Client: The target is a toxin from Alphaproteobacteria, with this sequence: MAEYVLSNKAADDLGRIYVYSAQTFGEARADAYFLGLRDCLYSLADNPRLGRPAELATAGLLRHEHGRHIVFYLMETSGIFVVRILHRGMDVPHHMDAEDGSL

My starting design is a 71-residue minibinder: SKKEELQKQLREARKKFIELLQILASMPGDDVRDGIKEYAKATGMTQEEIKQELKKLHREMDKLAEKLKQQ

Here is the predicted structure of the unmutated complex.
Amino acid sequence: MAEYVLSNKAADDLGRIYVYSAQTFGEARADAYFLGLRDCLYSLADNPRLGRPAELATAGLLRHEHGRHIVFYLMETSGIFVVRILHRGMDVPHHMDAEDGSL
Amino acid sequence: SKKEELQKQLREARKKFIELLQILASMPGDDVRDGIKEYAKATGMTQEEIKQELKKLHREMDKLAEKLKQQ
Repeated sequence: MAEYVLSNKAADDLGRIYVYSAQTFGEARADAYFLGLRDCLYSLADNPRLGRPAELATAGLLRHEHGRHIVFYLMETSGIFVVRILHRGMDVPHHMDAEDGSL
Repeated sequence: SKKEELQKQLREARKKFIELLQILASMPGDDVRDGIKEYAKATGMTQEEIKQELKKLHREMDKLAEKLKQQ
């Protein structure tokens, strides 16, 4: 089975998405959304071409929308590497460049 | 009810899964793969045992979700 690997920032993204969803929609709806997002990551691992080029500075970076979030990832030989999971309304270039000290 | 109990079990499995991911992400290194290696060193577990715990939690969530669809 193809696997997904999370960056440390993507793992944090996933946790924050759950907390926000539970606060906003209740735990039952948040659990369902979390499972859907996790299944999306497996689907991308099995078929990375479901996404499209992110058109950002990082070569090979792909993006795929799931609900209100965008999964940013790279292809790997045995699956995908998930770089970030960001809300559609976020300033994507700013959040993707946080490693250069803009935080 | 049976549905409420299944929902509680699903929330518990999801909580454990997220907590383990966050522990692994807190370890030195760049990603969860590095976290598994470092957590194994810190706890004396094998990397395979840690991977199997993640897979077990994943399978448990899938099983519970399927049972809920049948309710």

What is the site like?

Consultant: The target's helices present nonpolar and aromatic side chains, including L14, Y18, F34, L35 and Y42, among polar N8 and charged E27, D31, R38 and D39. Its strands contribute Y4, V5, L6 and F81. All the structures here are modelled, and every binding effect is predicted from them rather than measured.

Client: Is the M61I candidate predicted to bind less well than the starting design?

Consultant: Yes, less well, so the start remains the running best. The substitution puts a branched side chain in place of flexible methionine in the binder's third helix. Neither design can be placed reliably on the target, so contacts cannot explain the result.

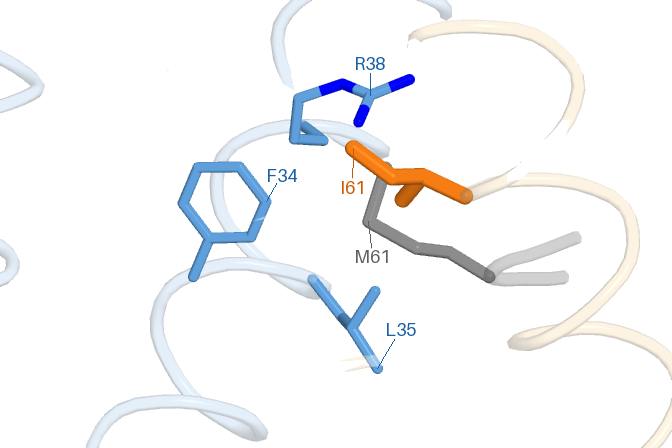
Binder substitution M61I near target F34, L35 and R38, with the old side chain gray, the new one orange and target residues blue. Only one of the repeated predictions is pictured each time, with dashes for its possible hydrogen bonds; a bond that most other predictions lack is treated as absent in the text.

Client: Does F17L leave predicted binding intact?

Consultant: Yes, and it improves it greatly, becoming the running best. The binder had no dependable placement with F17; now it settles with L17, in the first helix, against target F34. The smaller leucine may fit where an aromatic ring cannot.

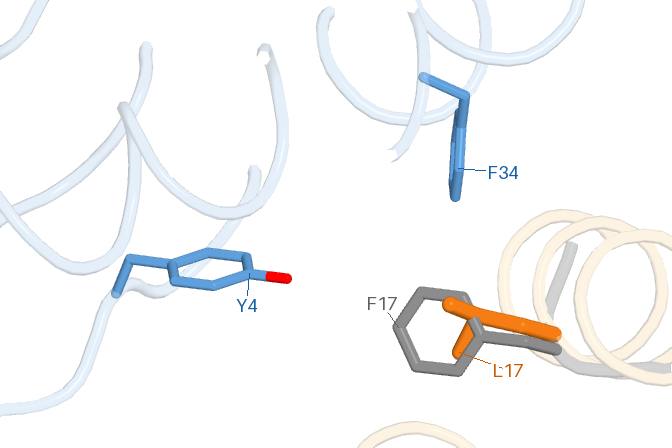
Binder substitution F17L with target Y4 and F34.

Client: Give a verdict on H58D: tighter, looser, or the same?

Consultant: Looser, by prediction, so H58 stays. From the third helix, histidine hydrogen-bonds to target Y4, R38 and Y42. Aspartate still engages R38 and Y42, even forming a salt bridge with R38, but loses Y4. The ring's reach seems more useful than a complementary charge.

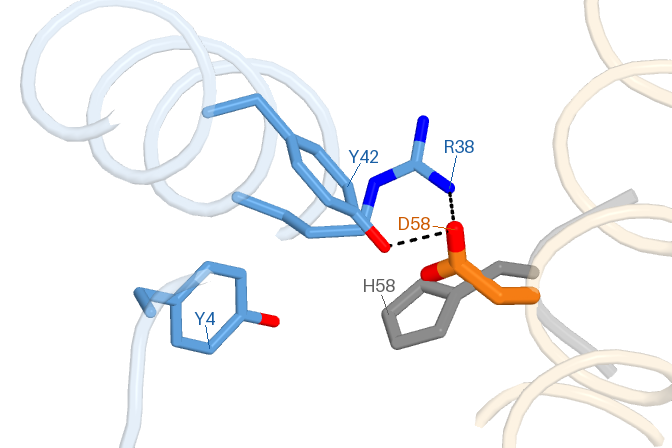
Binder substitution H58D with target Y4, R38 and Y42.

Client: Does the V32T candidate bind less well than the running best?

Consultant: No, it is predicted to bind far better, and it is carried forward. Valine, in the second helix, already rests against target L6 and pairs with it backbone to backbone. Threonine has a similar shape and preserves this, while its hydroxyl adds a hydrogen bond to the L6 backbone, probably securing the binder along the strand. Elsewhere, binder D31 gains a backbone hydrogen bond with target N8, and binder H58 settles against target Y4.

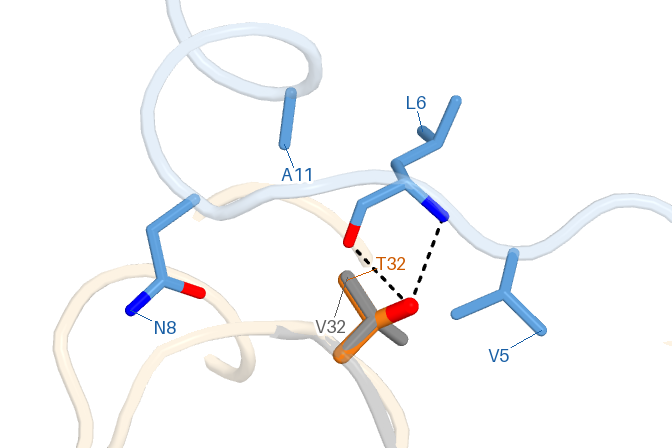
Binder substitution V32T with target V5, L6, N8 and A11.

Client: Do Q22Y and D62K together leave binding intact?

Consultant: No, they impair predicted binding, and neither is kept. In the first helix, Q22 only grazes target G15, and tyrosine finds no lasting partner. In the third, D62 forms a salt bridge with target R38 but sits near the like-charged D39; lysine pairs with D39 instead and touches L35. Target E27 also switches partners, from binder R11 to R14. Removing the repulsion looks attractive, but either substitution could be behind the loss.

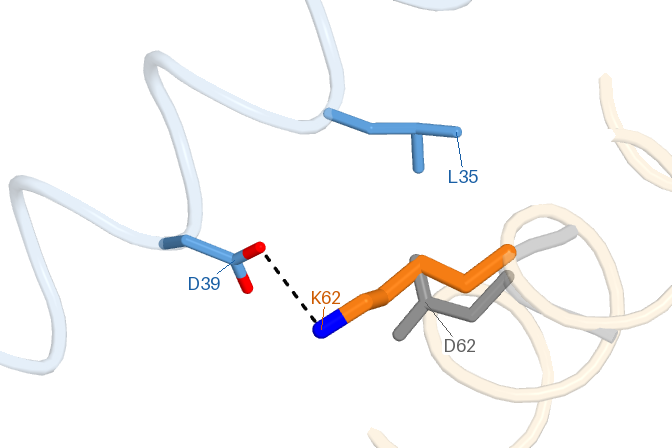
Binder substitution D62K with target L35 and D39, the old binder laid onto the new pose.

Client: What is the verdict on A25I with A65L: tighter, looser, or the same?

Consultant: Far looser in the prediction, so both alanines stay. A25, in the first helix, nestles against target N8 with a backbone hydrogen bond, while A65, in the third, touches target L35. With the larger side chains, the binder loses its reliable placement. Crowding is plausible, though it could arise at either position.

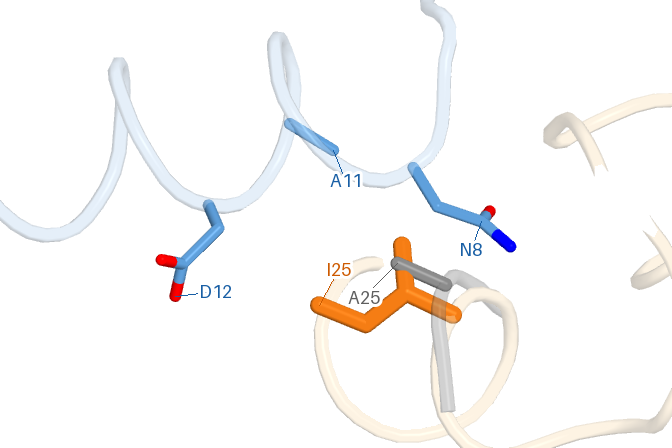
Binder substitution A25I with target N8, A11 and D12.

Client: Does the candidate with D31T in the binder's loop bind less well than the running best?

Consultant: Yes, it is expected to bind far less well, and it is dropped. Aspartate touches target V5 and F81 and makes a backbone hydrogen bond with N8; threonine retains only F81. Branching close to the backbone may distort the loop.

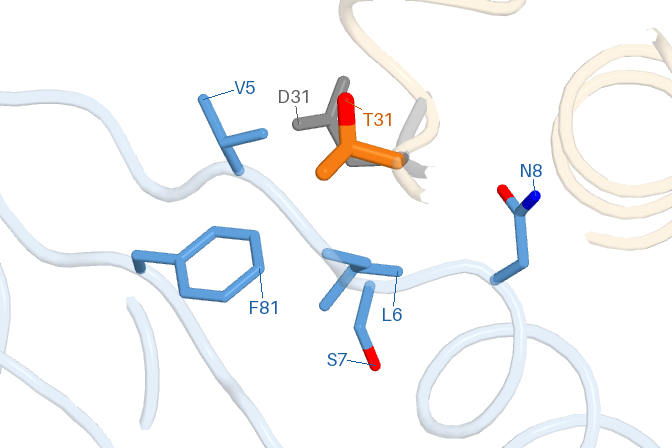
Binder substitution D31T with target V5, N8 and F81.

Client: Does combining R14I and L21F leave binding intact?

Consultant: Yes, and predicted binding improves, making this the running best. Both lie in the first helix. Isoleucine gives up arginine's hydrogen bond to target Y18 and salt bridge with target D31, but lies against Y18, D31 and F34. At binder position 21, leucine touches only target L6, whereas phenylalanine also reaches Y4 and L14. Binder K15 now engages target Y18 and E27, while binder H58 loses its backbone hydrogen bond with target R38. Broader nonpolar contact may explain the gain, but neither substitution can be credited alone.

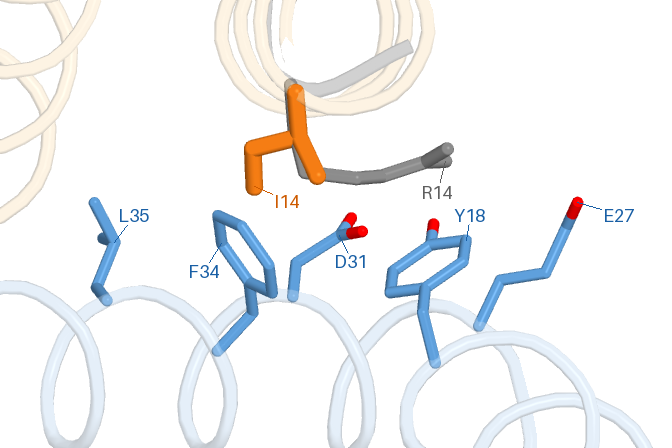
Binder substitution R14I with target Y18, E27, D31 and F34.

Client: And binder D31Y: tighter, looser, or the same?

Consultant: Looser, as modelled, so aspartate stays. In the running best, this loop residue touches just target F81. Tyrosine adds target S7, and binder T32 gains a backbone hydrogen bond with target N8. Those added contacts do not explain the decline.

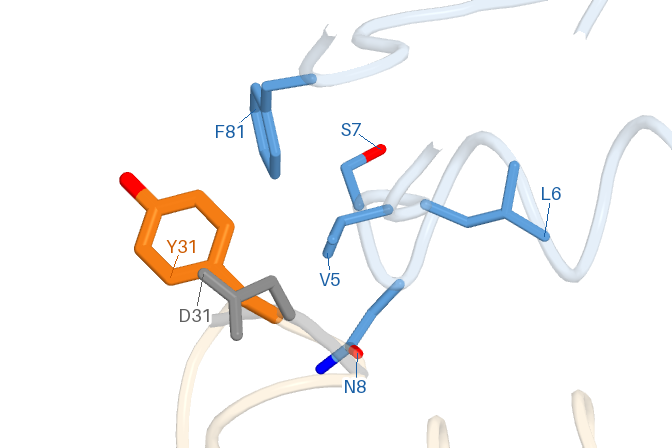
Binder substitution D31Y with target S7, N8 and F81.

Client: Is the R11T candidate expected to bind less well than the running best?

Consultant: No, about as well, and the running best is unchanged. Arginine, in the first helix, forms salt bridges with target E27 and D31. Threonine still touches E27 and hydrogen-bonds to target D31, while binder Q7 picks up target A28 and D31. These new contacts may offset the lost charge pairing.

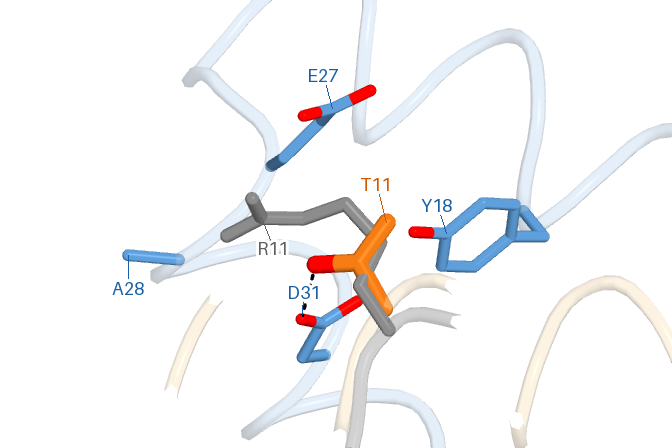
Binder substitution R11T with target E27, A28 and D31.

Client: Does binder D31P leave binding intact?

Consultant: No, it severely impairs predicted binding and is discarded. This loop position loses target F81, binder G29 and D30 lose their backbone hydrogen bonds with target N8, and binder T32 loses its backbone pairing with target L6. Proline restricts the backbone and lacks an amide hydrogen, so it probably forces the whole segment out of position.

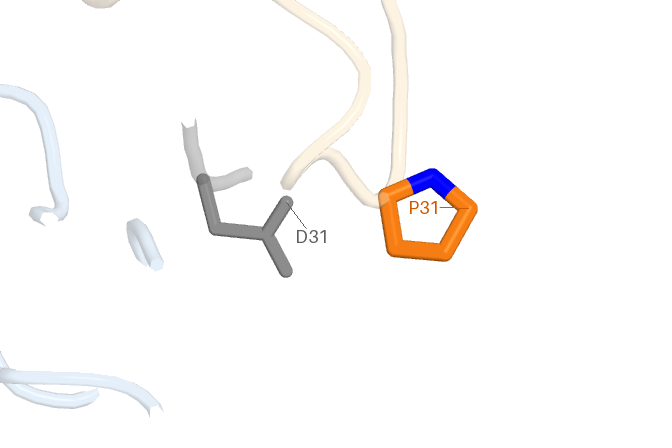
Binder substitution D31P, the old binder laid onto the new pose, with no target residue close enough to draw.

Client: Your verdict on D30L: tighter, looser, or the same?

Consultant: About the same, by prediction, so D30 remains. Either residue at this loop position pairs backbone to backbone with target N8, which likely explains why the side chain matters little.

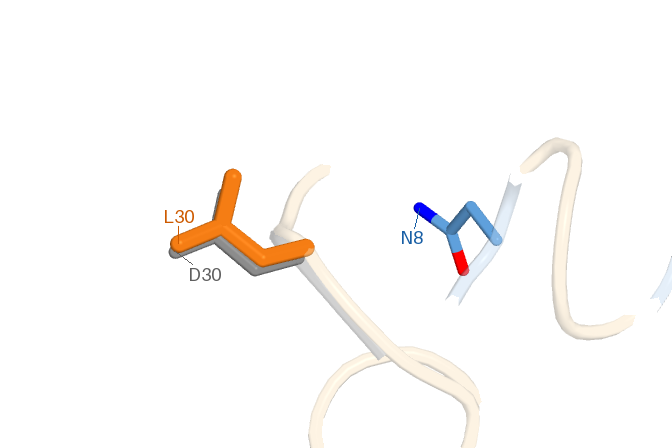
Binder substitution D30L with target N8.

Client: Does the I14N candidate bind less well than the running best?

Consultant: No, its computed binding is about equal, and I14 stays. Isoleucine lies against target Y18, D31 and F34; asparagine loses Y18, keeps F34 and hydrogen-bonds to D31. Binder H58 regains its backbone hydrogen bond with target R38, while binder L10 loses target L35. Where nonpolar and acidic surfaces meet, hydrogen bonding can apparently stand in for packing.

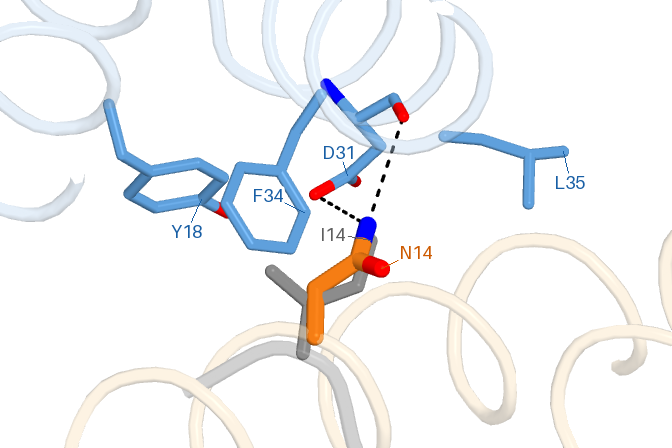
Binder substitution I14N with target Y18, D31, F34 and L35.

Client: Do I14K and L17V together leave binding intact?

Consultant: No, predicted binding falls sharply, and neither is kept. Lysine retains isoleucine's partners, adding a hydrogen bond to target Y18 and a salt bridge with target D31. Valine, however, scarcely reaches target F34, where leucine sits snugly. Binder K15, A25 and H58 also lose interactions with target Y18, N8 and Y4, respectively. The shortened side chain at 17 is a reasonable suspect, but its effect is not isolated.

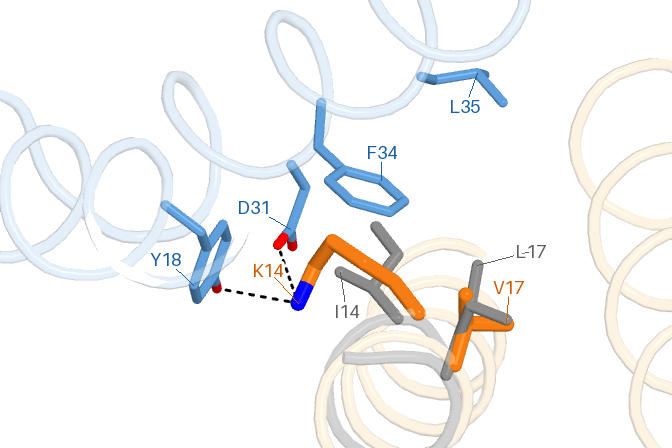
Binder substitutions I14K and L17V with target Y18, D31, F34 and L35.

Client: Is binding tighter, looser, or the same with binder D31A?

Consultant: Much the same in the prediction, so the running best stands. Alanine touches target F81 as aspartate does, and binder T32 gains a backbone hydrogen bond with target N8. The charge therefore looks dispensable; threonine, tyrosine and proline more likely suffer from branching, bulk and rigidity.

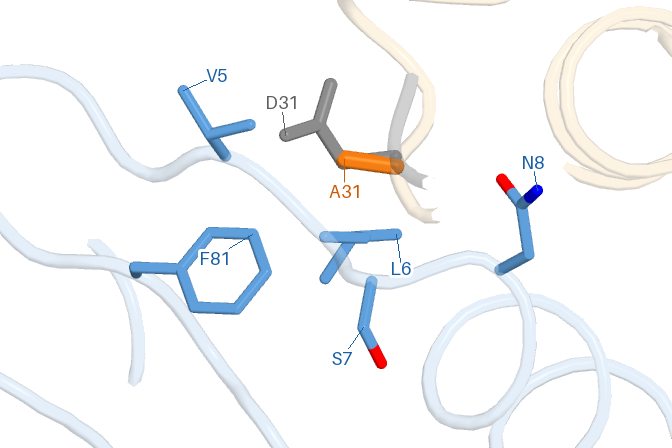
Binder substitution D31A with target V5, N8 and F81.

Client: Is the D30P candidate predicted to bind less well than the running best?

Consultant: No, about as well, though it is not adopted. Proline gives up aspartate's backbone pairing with target N8 and merely brushes it, and binder A25 loses its hydrogen bond there too. These particular bonds seem expendable, and unlike proline at 31, this one spares the pairing of binder T32 with target L6.

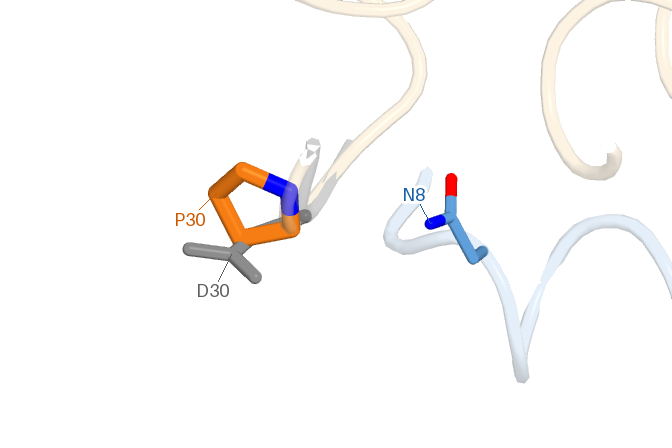
Binder substitution D30P with target N8.

Client: Which design comes out best overall?

Consultant: The one carrying R14I, F17L, L21F and V32T, which has a confidently modelled interface and is predicted to bind far better than the start: SKKEELQKQLREAIKKLIELFQILASMPGDDTRDGIKEYAKATGMTQEEIKQELKKLHREMDKLAEKLKQQ

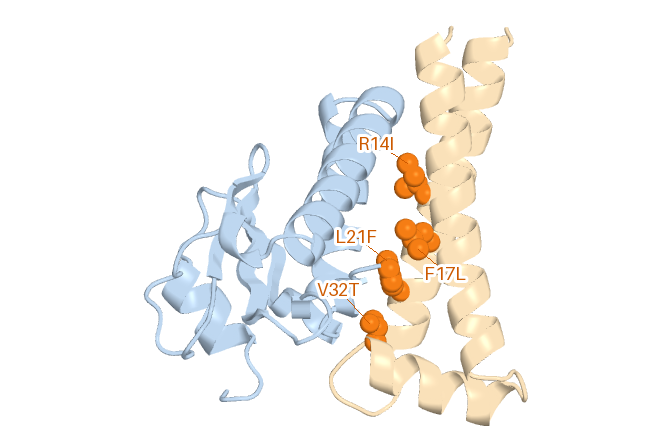
The whole final complex, target pale blue and binder pale orange, with side chains that differ from the start as orange spheres.

Client: So what does this target want from a binder?

Consultant: The predictions favor a nonpolar face on the first helix, with leucine at 17 against target F34 and, supported only as a pair, isoleucine at 14 and phenylalanine at 21. They favor threonine at 32, hydrogen-bonding to the backbone of target L6, and histidine at 58, spanning target Y4, R38 and Y42. Binder position 31 does best with aspartate or alanine, while 11, 14 and 30 allow some variety.

They argue against threonine, tyrosine or proline at binder position 31, phenylalanine at 17, aspartate at 58 and isoleucine at 61. On the weaker evidence of paired substitutions, they also discourage enlarging A25 and A65, combining Q22Y with D62K, and shortening L17 alongside I14K.